The target is the general stress protein FMN-binding split barrel domain-containing protein, from Bacteria.

Target sequence: MSPEELKKTILGFAASYAYSNLITIDSQGFPKSRMMENVALEEDLVFYFATFAASDKVAEIKAQPRVNVFLYRPDDHSSISVTGTADIVMDDDVRRAKWKEQWSGFWKQGYTDPGFALIRITPKKIMYLDYAAHQKEVLEL

Starting binder: SKEEDLRYIYKIIKKYLDASEEEKAALMNMLDDMPEEEVKRFLKVAKKVLAELGKVDLSEVLKRRAQ

The predicted pose of the binder on its target:
């Protein structure tokens, strides 16, 4: 599979499944995971998640940025594993661009709310497991 | 306590919210991360929703109250 075909497959996968597991590393070096709602994945393959600025996962990312994002599709048992680095985005322009109106129940000041943070995941490697084809494909970035 | 308040909200989400299990899990994670003040606000909303429960969709009532 060419890198461009694999990228299209990853985009199609992420478009069909709105939730991911985000894995962060805590202060003791143990992985922690939780279900996160995806922002629509774009051509740059950068994942975004909304979270509270005061959350443990934000503190963990600030302390050390290496993370994993895992998506499993039960329909065909395919999966995506994203290895990368995370940073916390508080920039108003970026927060406005990624804002979902349904989040106004959590952040009453909207995208300028100081409690509203974005986690930005810059991928280094994406592994796609195509269970039906018995293939594992890797995109290095 | 924040933990007790969260347990009450979780029970309402699990029992009454018409959403996928993945959506419920993501929502519960968001609630875990909320500051205590916001948890108390959501608890007030949850209690009002229970008092108004009848034939209306819980998600519609929660959306109206959260705004």
């Amino acid at each position: 599979m060419s890198p461009e075909e694999l990228k299209k497959t990853i985009l199609g996968f992420a478009a069909s499944y709105a939730y991911s597991n985000l894995i962060t590393i805590d202060s003791q070096g143990f992985p922690k995971s939780r279900m996160m709602e995806n922002v629509a994945l774009e051509e740059d393959l950068v994942f975004y998640f909304a979270t509270f600025a005061a959350s443990d996962k934000v503190a963990e990312i600030k302390a050390q940025p290496r993370v994993n994002v895992f998506l499993y599709r039960p329909d065909d048992h395919s999966s995506i594993s994203v290895t990368g680095t995370a940073d916390i985005v508080m920039d108003d322009d970026v927060r406005r661009a990624k804002w979902k109106e349904q989040w106004s129940g959590f952040w009453k000041q909207g995208y300028t709310d100081p409690g509203f943070a974005l986690i930005r995941i810059t991928p280094k490697k994406i592994m796609y497991l195509d269970y039906a084809a018995h293939q594992k494909e890797v995109l290095e970035l | 306590s924040k933990e007790e308040d969260l347990r009450y909200i979780y029970k309402i989400i699990k029992k009454y919210l018409d959403a996928s299990e993945e959506e419920k899990a993501a929502l519960m994670n968001m609630l875990d991360d909320m500051p205590e003040e916001e948890v108390k606000r959501f608890l007030k909303v949850a209690k009002k929703v229970l008092a108004e429960l009848g034939k209306v969709d819980l998600s519609e009532v929660l959306k109206r109250r959260a705004q």

Every structure and every outcome here comes from computer prediction, and nothing has been measured in the laboratory.

What happens if two residues of the starting binder, our first template, change together: Met34Leu, in a loop, and Glu38Gln, in helix 3? The model gives no trustworthy placement of the starting binder on the target, so neither old residue has a contact we can rely on. The pair ranks lower than the template, which stays as it is. The new placement is no clearer, so contacts cannot explain the loss.

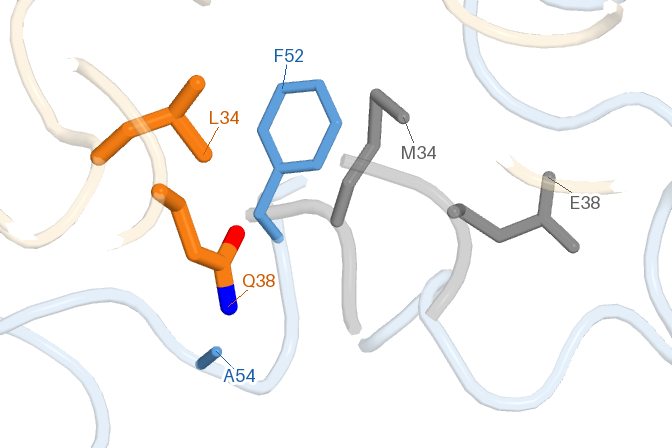
Met34Leu and Glu38Gln, with the old side chains in gray, the new ones in orange and the target's Phe52 and Ala54 in blue; the old binder is laid onto the new pose. Each close-up shows one of several predicted models, with close polar atoms joined by dashes; some don't hold up in repeat predictions, and the text doesn't count them.

Suppose only the loop residue changes, this time as Met34Ile. Does a branched side chain serve as well as methionine's flexible one? Again the old residue has no dependable contact. The predicted effect is negative, and the template is kept. Isoleucine is similarly greasy but stiffer, so shape may matter here more than greasiness, though the uncertain pose cannot confirm it.

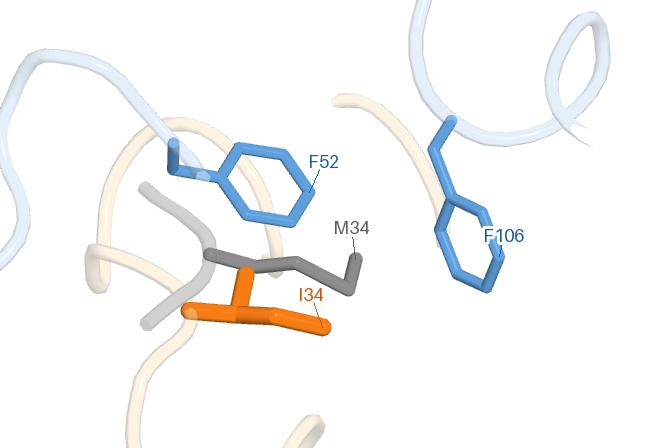
Met34Ile, with the target's Phe52 and Phe106.

Can charge be reversed in helix 2 while helix 4 loses a methyl group? The replacements are Glu23Lys and Ala66Gly, and neither old residue is reliably placed against the target. Computed binding stays about level, and the template does not change. With the pose still unsettled, this says little about either position.

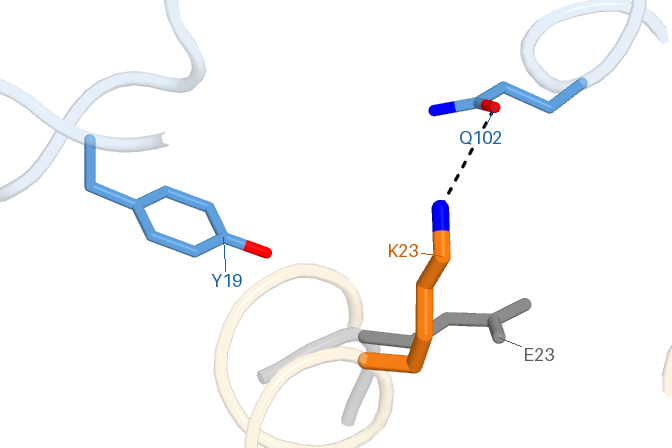
Glu23Lys, with the target's Tyr19 and Gln102; the old binder is laid onto the new pose.

What does the glutamate at position 38 of helix 3 contribute? Glu38Ala removes its charge and most of its side chain, again with no trusted contact beforehand. The trial ranks about even with the template, which remains in place. Apparently the carboxylate was earning little, and simply deleting it brings no predicted benefit.

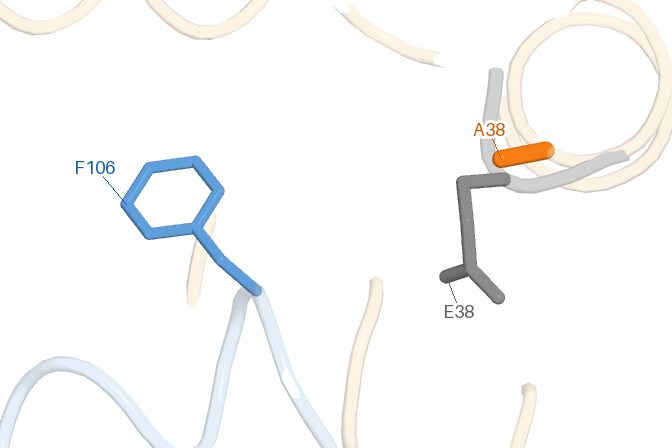
Glu38Ala, with the target's Phe106.

Now three replacements at once: Glu23Ala and Met30Ser in helix 2, and Phe42Met in helix 3. Can the binder spare that charge and those two large greasy side chains? None of the three has a contact we can trust. Computed binding goes down, and the template stands. Serine is much smaller and more polar than methionine, a plausible cost, but the trial cannot separate the three changes.

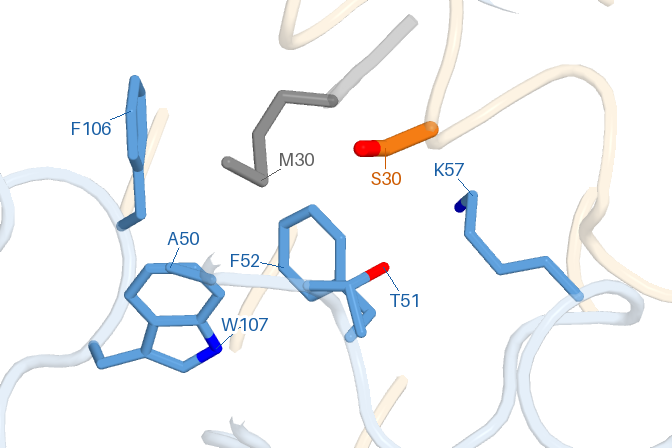
Met30Ser, with the target's Ala50, Thr51, Phe52, Lys57, Phe106 and Trp107.

If alanine at position 38 changes nothing, what about Glu38Gln by itself, which drops the charge but keeps the length and a polar end? The old glutamate still has no reliable contact. This one brings a predicted gain and becomes the new template. Gln38 now makes a hydrogen bond to the backbone of the target's Phe106. Since alanine also removes the charge without a gain, the amide itself probably matters. The comparison also reaches back to the first pair: with Gln38 in both, adding Met34Leu is what turns a predicted gain into a loss.

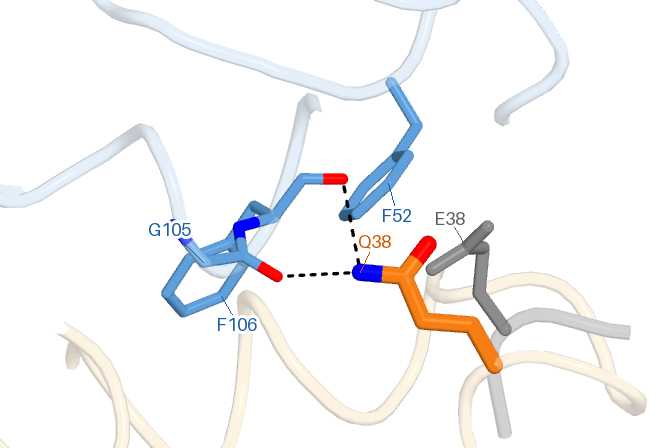
Glu38Gln, with the target's Phe52, Gly105 and Phe106.

Helix 4 comes next, with Leu62His and Arg65Met together. Leu62 has no lasting contact with the target, and Arg65 only grazes Lys108, another positive charge. Is either worth keeping? The pair is expected to enhance affinity by a large margin, and it is carried forward. His62 hydrogen-bonds to the backbone of Gln102 and rests against Gln102, Gly105 and Phe106, while Met65 sits on Gly105. In helix 2, Ala26 now meets Tyr19 and Met36. Removing a positive charge near Lys108 probably helps, but the two changes cannot be credited separately.

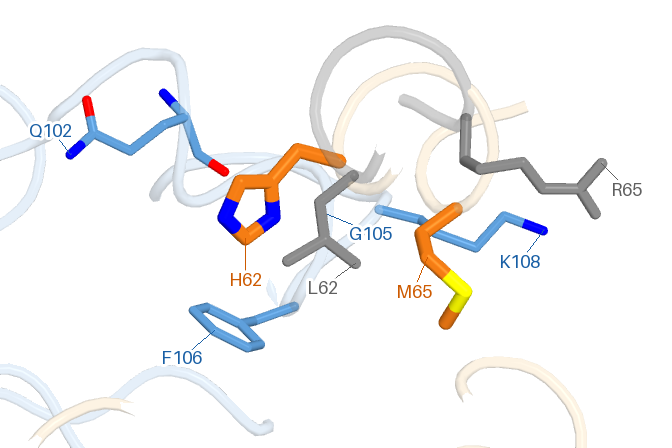
Leu62His and Arg65Met, with the target's Gln102, Gly105, Phe106 and Lys108.

With the binder now placed, can its contacts be traded for near relatives? Glu22Arg and Glu23Asp fall in helix 2, His62Asn in helix 4. Glu22 hydrogen-bonds to Tyr17 and lies against Tyr17 and Tyr19; Glu23 touches Tyr19; His62 holds the Gln102 to Phe106 stretch. The trial ranks far lower, and the template is retained. The model no longer places any of the three with confidence. Arginine reverses a charge while the other two shorten side chains, and any of these could be to blame.

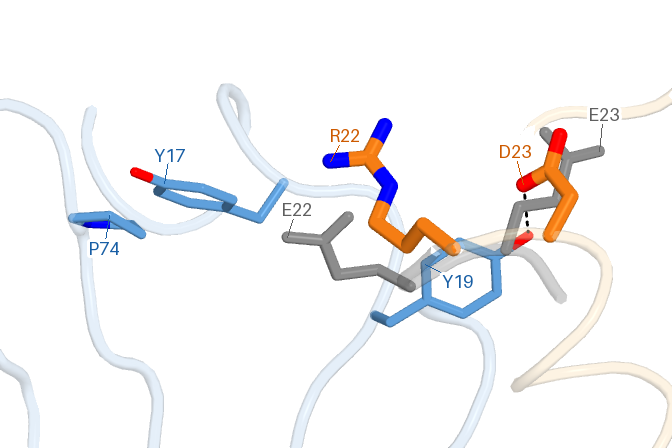
Glu22Arg and Glu23Asp, with the target's Tyr17, Tyr19 and Pro74.

Would helix 2 do better with less negative charge and more positive? Glu23Ala removes a side chain that lies on Tyr19. Asn29Arg replaces one that packs against Arg34 and hydrogen-bonds to the backbone of Met35. A large predicted loss follows, and the template holds. Ala23 has no lasting contact, Arg29 turns to Tyr19, and Glu22 loses Tyr17 and Tyr19. Asp33 gains hydrogen bonds to Thr51 and the backbone of Phe52, and Gln38 meets Phe52, yet these do not compensate. Arginine beside the target's Arg34 is a likely source of repulsion.

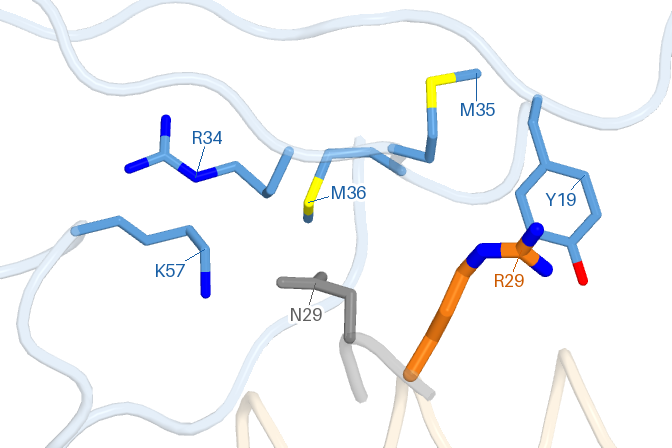
Asn29Arg, with the target's Tyr19, Arg34, Met35, Met36 and Lys57.

What if only the charge at position 22 is reversed, with Glu22Lys? The glutamate has its hydrogen bond to Tyr17 and its packing on Tyr17 and Tyr19 to lose. Computed binding falls sharply, so the change is not kept. Lys22 finds no stable partner, and the whole pose shifts: Glu23 and Ala26 leave Tyr19, and Ala25 leaves Met35, while Asp33 picks up Thr51 and the backbone of Phe52. As the only change made, the charge reversal is the natural suspect, though the contacts do not show what lysine runs into.

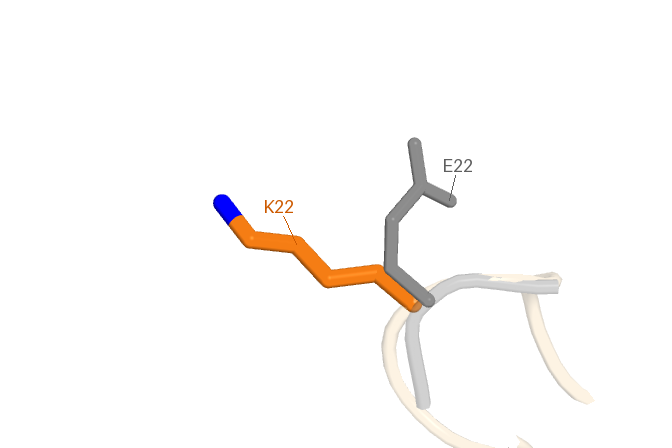
Glu22Lys, with the old binder laid onto the new pose and no target residue near enough to be drawn.

Then keep the charge but shorten its arm: Glu22Asp, joined by Leu27Phe in the same helix. Glu22 has the contacts just described, and Leu27 packs on Phe106. Will these gentler swaps pass? They are expected to reduce affinity severely, and the template is unchanged. Asp22 still meets Tyr19 but not Tyr17, Phe27 stays on Phe106, and Ala26 loses Met36. Aspartate may be too short to reach Tyr17, but the bulkier ring at position 27 is an equal suspect.

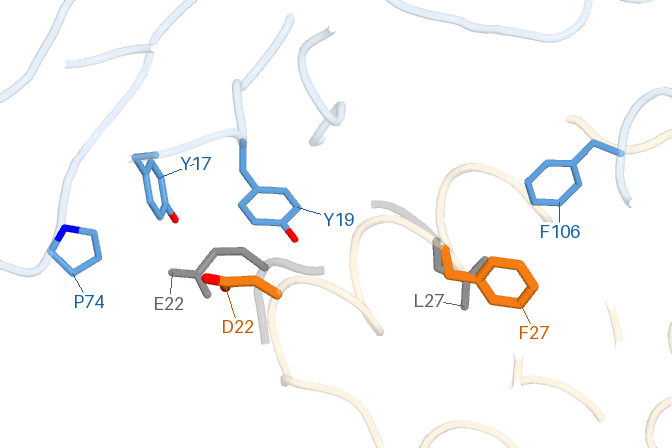
Glu22Asp and Leu27Phe, with the target's Tyr17, Tyr19, Pro74 and Phe106.

Does a charge reversal matter where the binder does not meet the target? Lys48Glu, in helix 3, tests a residue with no lasting contact. The trial ranks level with the template, which is kept. Glu48 touches nothing either, and the only listed change is that His62 no longer packs on Gln102. Distance from the interface probably explains the indifference.

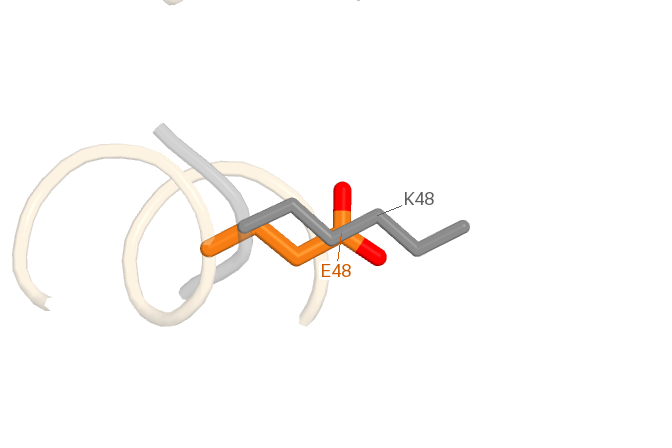
Lys48Glu, with no target residue near enough to be drawn.

How much room is there around the two alanines of helix 2? Ala25Tyr and Ala26Val enlarge them, and Gln67Met changes the closing loop. Ala25 lies on Met35, Ala26 on Tyr19 and Met36, and Gln67 hydrogen-bonds to Lys108 through its own backbone. The predicted effect is strongly negative, and nothing is carried forward. Tyr25 moves to Tyr19, Val26 only brushes it, and Met67 loses Lys108. Glu22 also loses both tyrosines, while Asp33 gains Thr51 and the backbone of Phe52. Added bulk probably crowds this close-packed face, though three changes share the result.

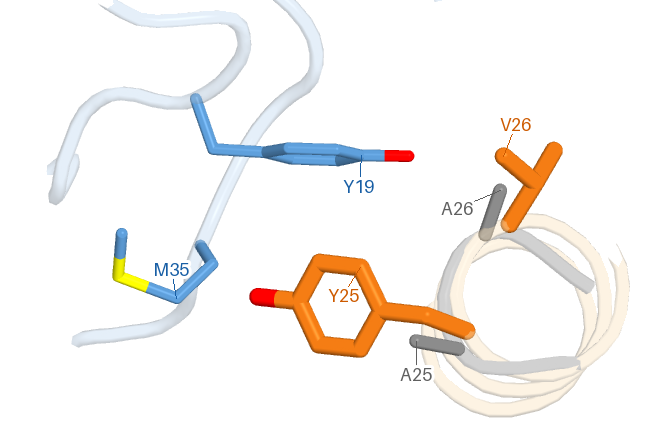
Ala25Tyr and Ala26Val, with the target's Tyr19 and Met35; the old binder is laid onto the new pose.

Is small and polar any better? Ala26Ser and Asn29Ser alter helix 2, and Gln67Arg alters the loop. The old residues touch Tyr19 and Met36, Arg34 and the backbone of Met35, and Lys108, in that order. The result is another large predicted loss, and the template remains. Ser26 keeps only Tyr19, Ser29 keeps Arg34 but not the hydrogen bond, and Arg67 has no lasting contact; Glu22 also loses Tyr17. A positive side chain close to Lys108 may be part of the trouble, but the blame cannot be divided.

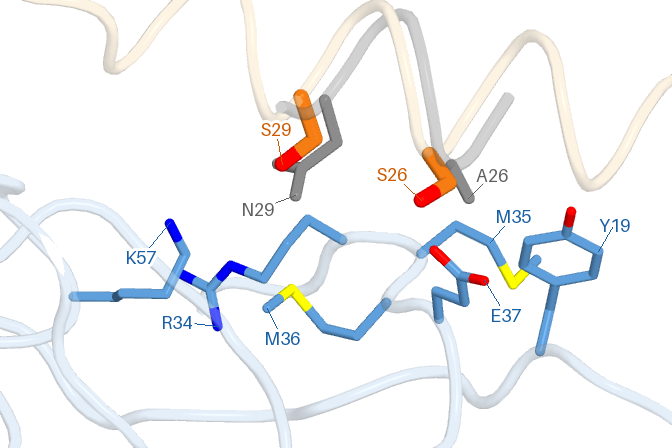
Ala26Ser and Asn29Ser, with the target's Tyr19, Arg34, Met35, Met36, Glu37 and Lys57.

Could an aromatic ring replace the aspartate near the end of helix 2? Asp33Tyr gives up packing on Phe52 and Ser55 and a salt bridge with Lys57. Computed binding drops heavily, and the template stays. Tyr33 has no trustworthy placement. Tyrosine normally carries no charge to pair with Lys57, which is a likely reason.

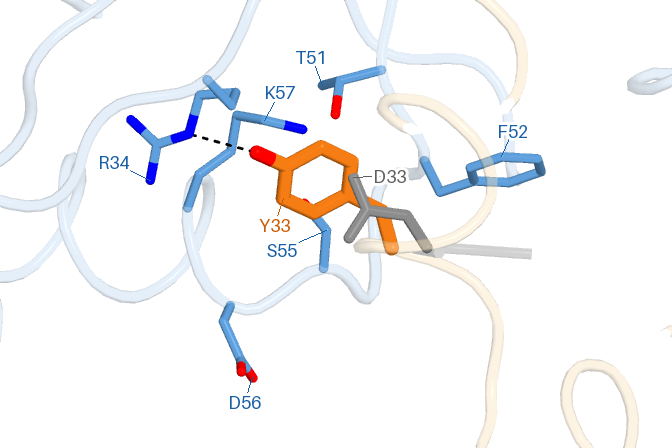
Asp33Tyr, with the target's Arg34, Thr51, Phe52, Ser55, Asp56 and Lys57.

What about a trio spread over three helices: Lys14Phe in helix 1, Asn29Asp in helix 2 and His62Leu in helix 4? Lys14 touches nothing lastingly, Asn29 has Arg34 and the backbone of Met35, and His62 has Gln102, Gly105 and Phe106. Together they rank higher, and all three join the template. Phe14 still makes no lasting contact. Asp29 stays on Arg34 and forms a salt bridge with Lys57, and Leu62 keeps Gly105 and Phe106 but gives up Gln102. Glu22 loses Tyr17 and Ala26 loses Met36, so neither contact seems indispensable. A negative charge suits this basic corner, which is a reasonable but unproven explanation for the gain.

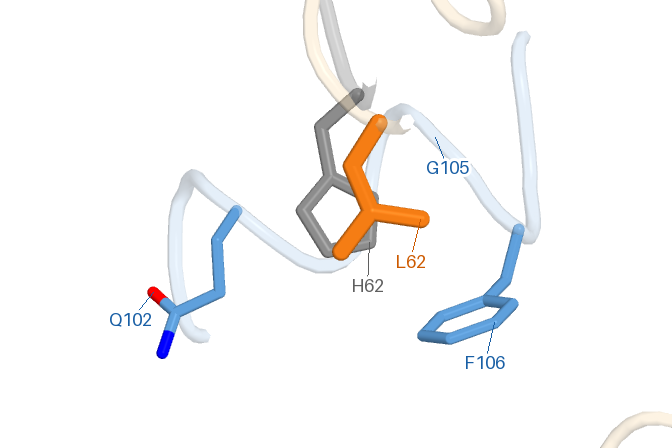
His62Leu, with the target's Gln102, Gly105 and Phe106.

Can the new template take Glu22Arg and Ala26Leu in helix 2 with Leu62Val in helix 4? Glu22 and Ala26 both pack on Tyr19 and Met35, and Leu62 on Gly105 and Phe106. The trio brings a large predicted loss and is set aside. Arg22 keeps only Tyr19, Leu26 keeps both partners, and Val62 keeps only Phe106. Nearby, Glu23 leaves Tyr19, Ala25 leaves Met35 and Asp29 leaves Arg34. Leucine's extra bulk may push the helix away, but the other two changes are not cleared.

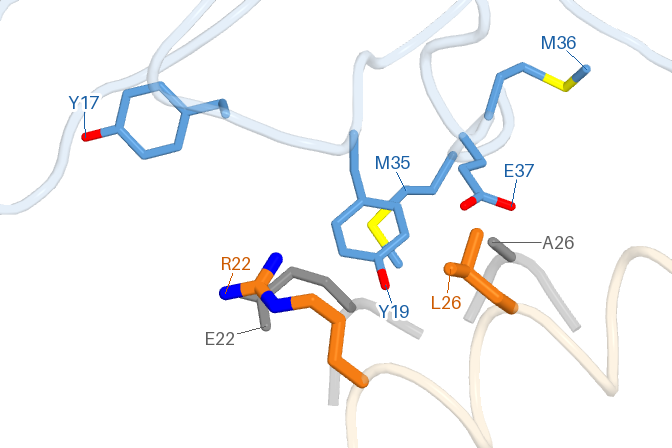
Glu22Arg and Ala26Leu, with the target's Tyr17, Tyr19, Met35, Met36 and Glu37.

Finally, is Ser59Asp in helix 4 harmless, given that Ser59 has no lasting contact? It is not: the trial ranks far lower, and the template is kept. Asp59 touches nothing either, yet Glu23 loses Tyr19 and Ala25 loses Met35. The contacts do not explain why a change at this position should have such a large effect.

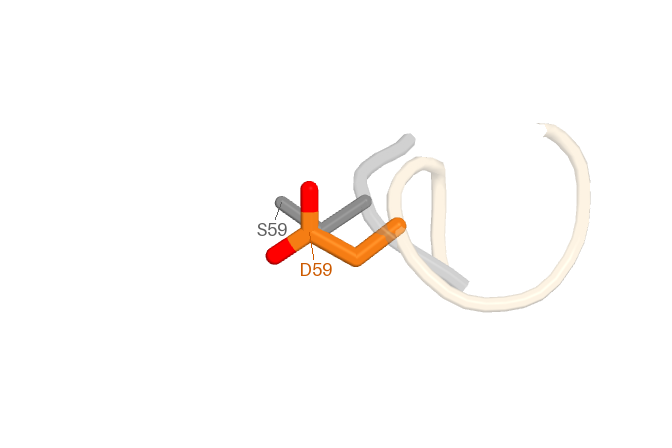
Ser59Asp, with no target residue near enough to be drawn.

The best design is therefore the template that gained Lys14Phe, Asn29Asp and His62Leu. It differs from the start by Lys14Phe, Asn29Asp, Glu38Gln and Arg65Met, with position 62 back to leucine, and it ranks far higher than the start.

Final binder: SKEEDLRYIYKIIFKYLDASEEEKAALMDMLDDMPEEQVKRFLKVAKKVLAELGKVDLSEVLKRMAQ

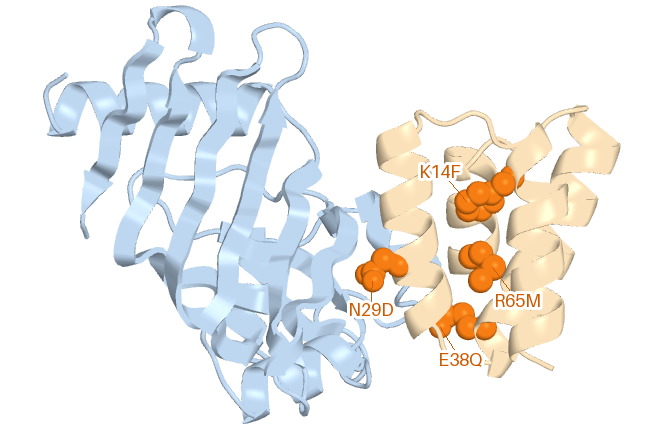
The whole final complex, with the target in pale blue, the binder in pale orange and the side chains that differ from the start as orange spheres.

So what does this target want from a binder? The predictions favor a helix 2 that lies close to Tyr19 and Met35, with small alanines at positions 25 and 26. Larger or more polar side chains there appear only in trials that lose, always alongside other changes. Glutamate is favored at position 22: lysine alone costs heavily, while arginine and aspartate fail only in company.

Near Arg34 and Lys57, the predictions favor negative charge. Asp33 is the firmer case, since tyrosine alone is costly; Asp29 arrives in a winning trio, so its share is uncertain. Around Phe52, Phe106 and Trp107, they favor flexible, greasy side chains: Met30 and Met34 fill this role, and at position 34 both isoleucine and leucine cost predicted binding.

At position 38, a neutral side chain that can hydrogen-bond to the backbone of Phe106 is favored: glutamine gains where alanine does not. In helix 4, Leu62 and Met65 suit the surface of Gly105 and Phe106, though each arrived with other changes. Gln67 reaches Lys108 through its backbone, and both replacements tried there lost that bond, again in company.

What to avoid is extra positive charge near Arg34, Lys57 and Lys108, and bulk where helix 2 sits closest. Nor is distance from the interface a guarantee of safety: position 48 tolerates a charge reversal, but position 59 does not tolerate a new charge.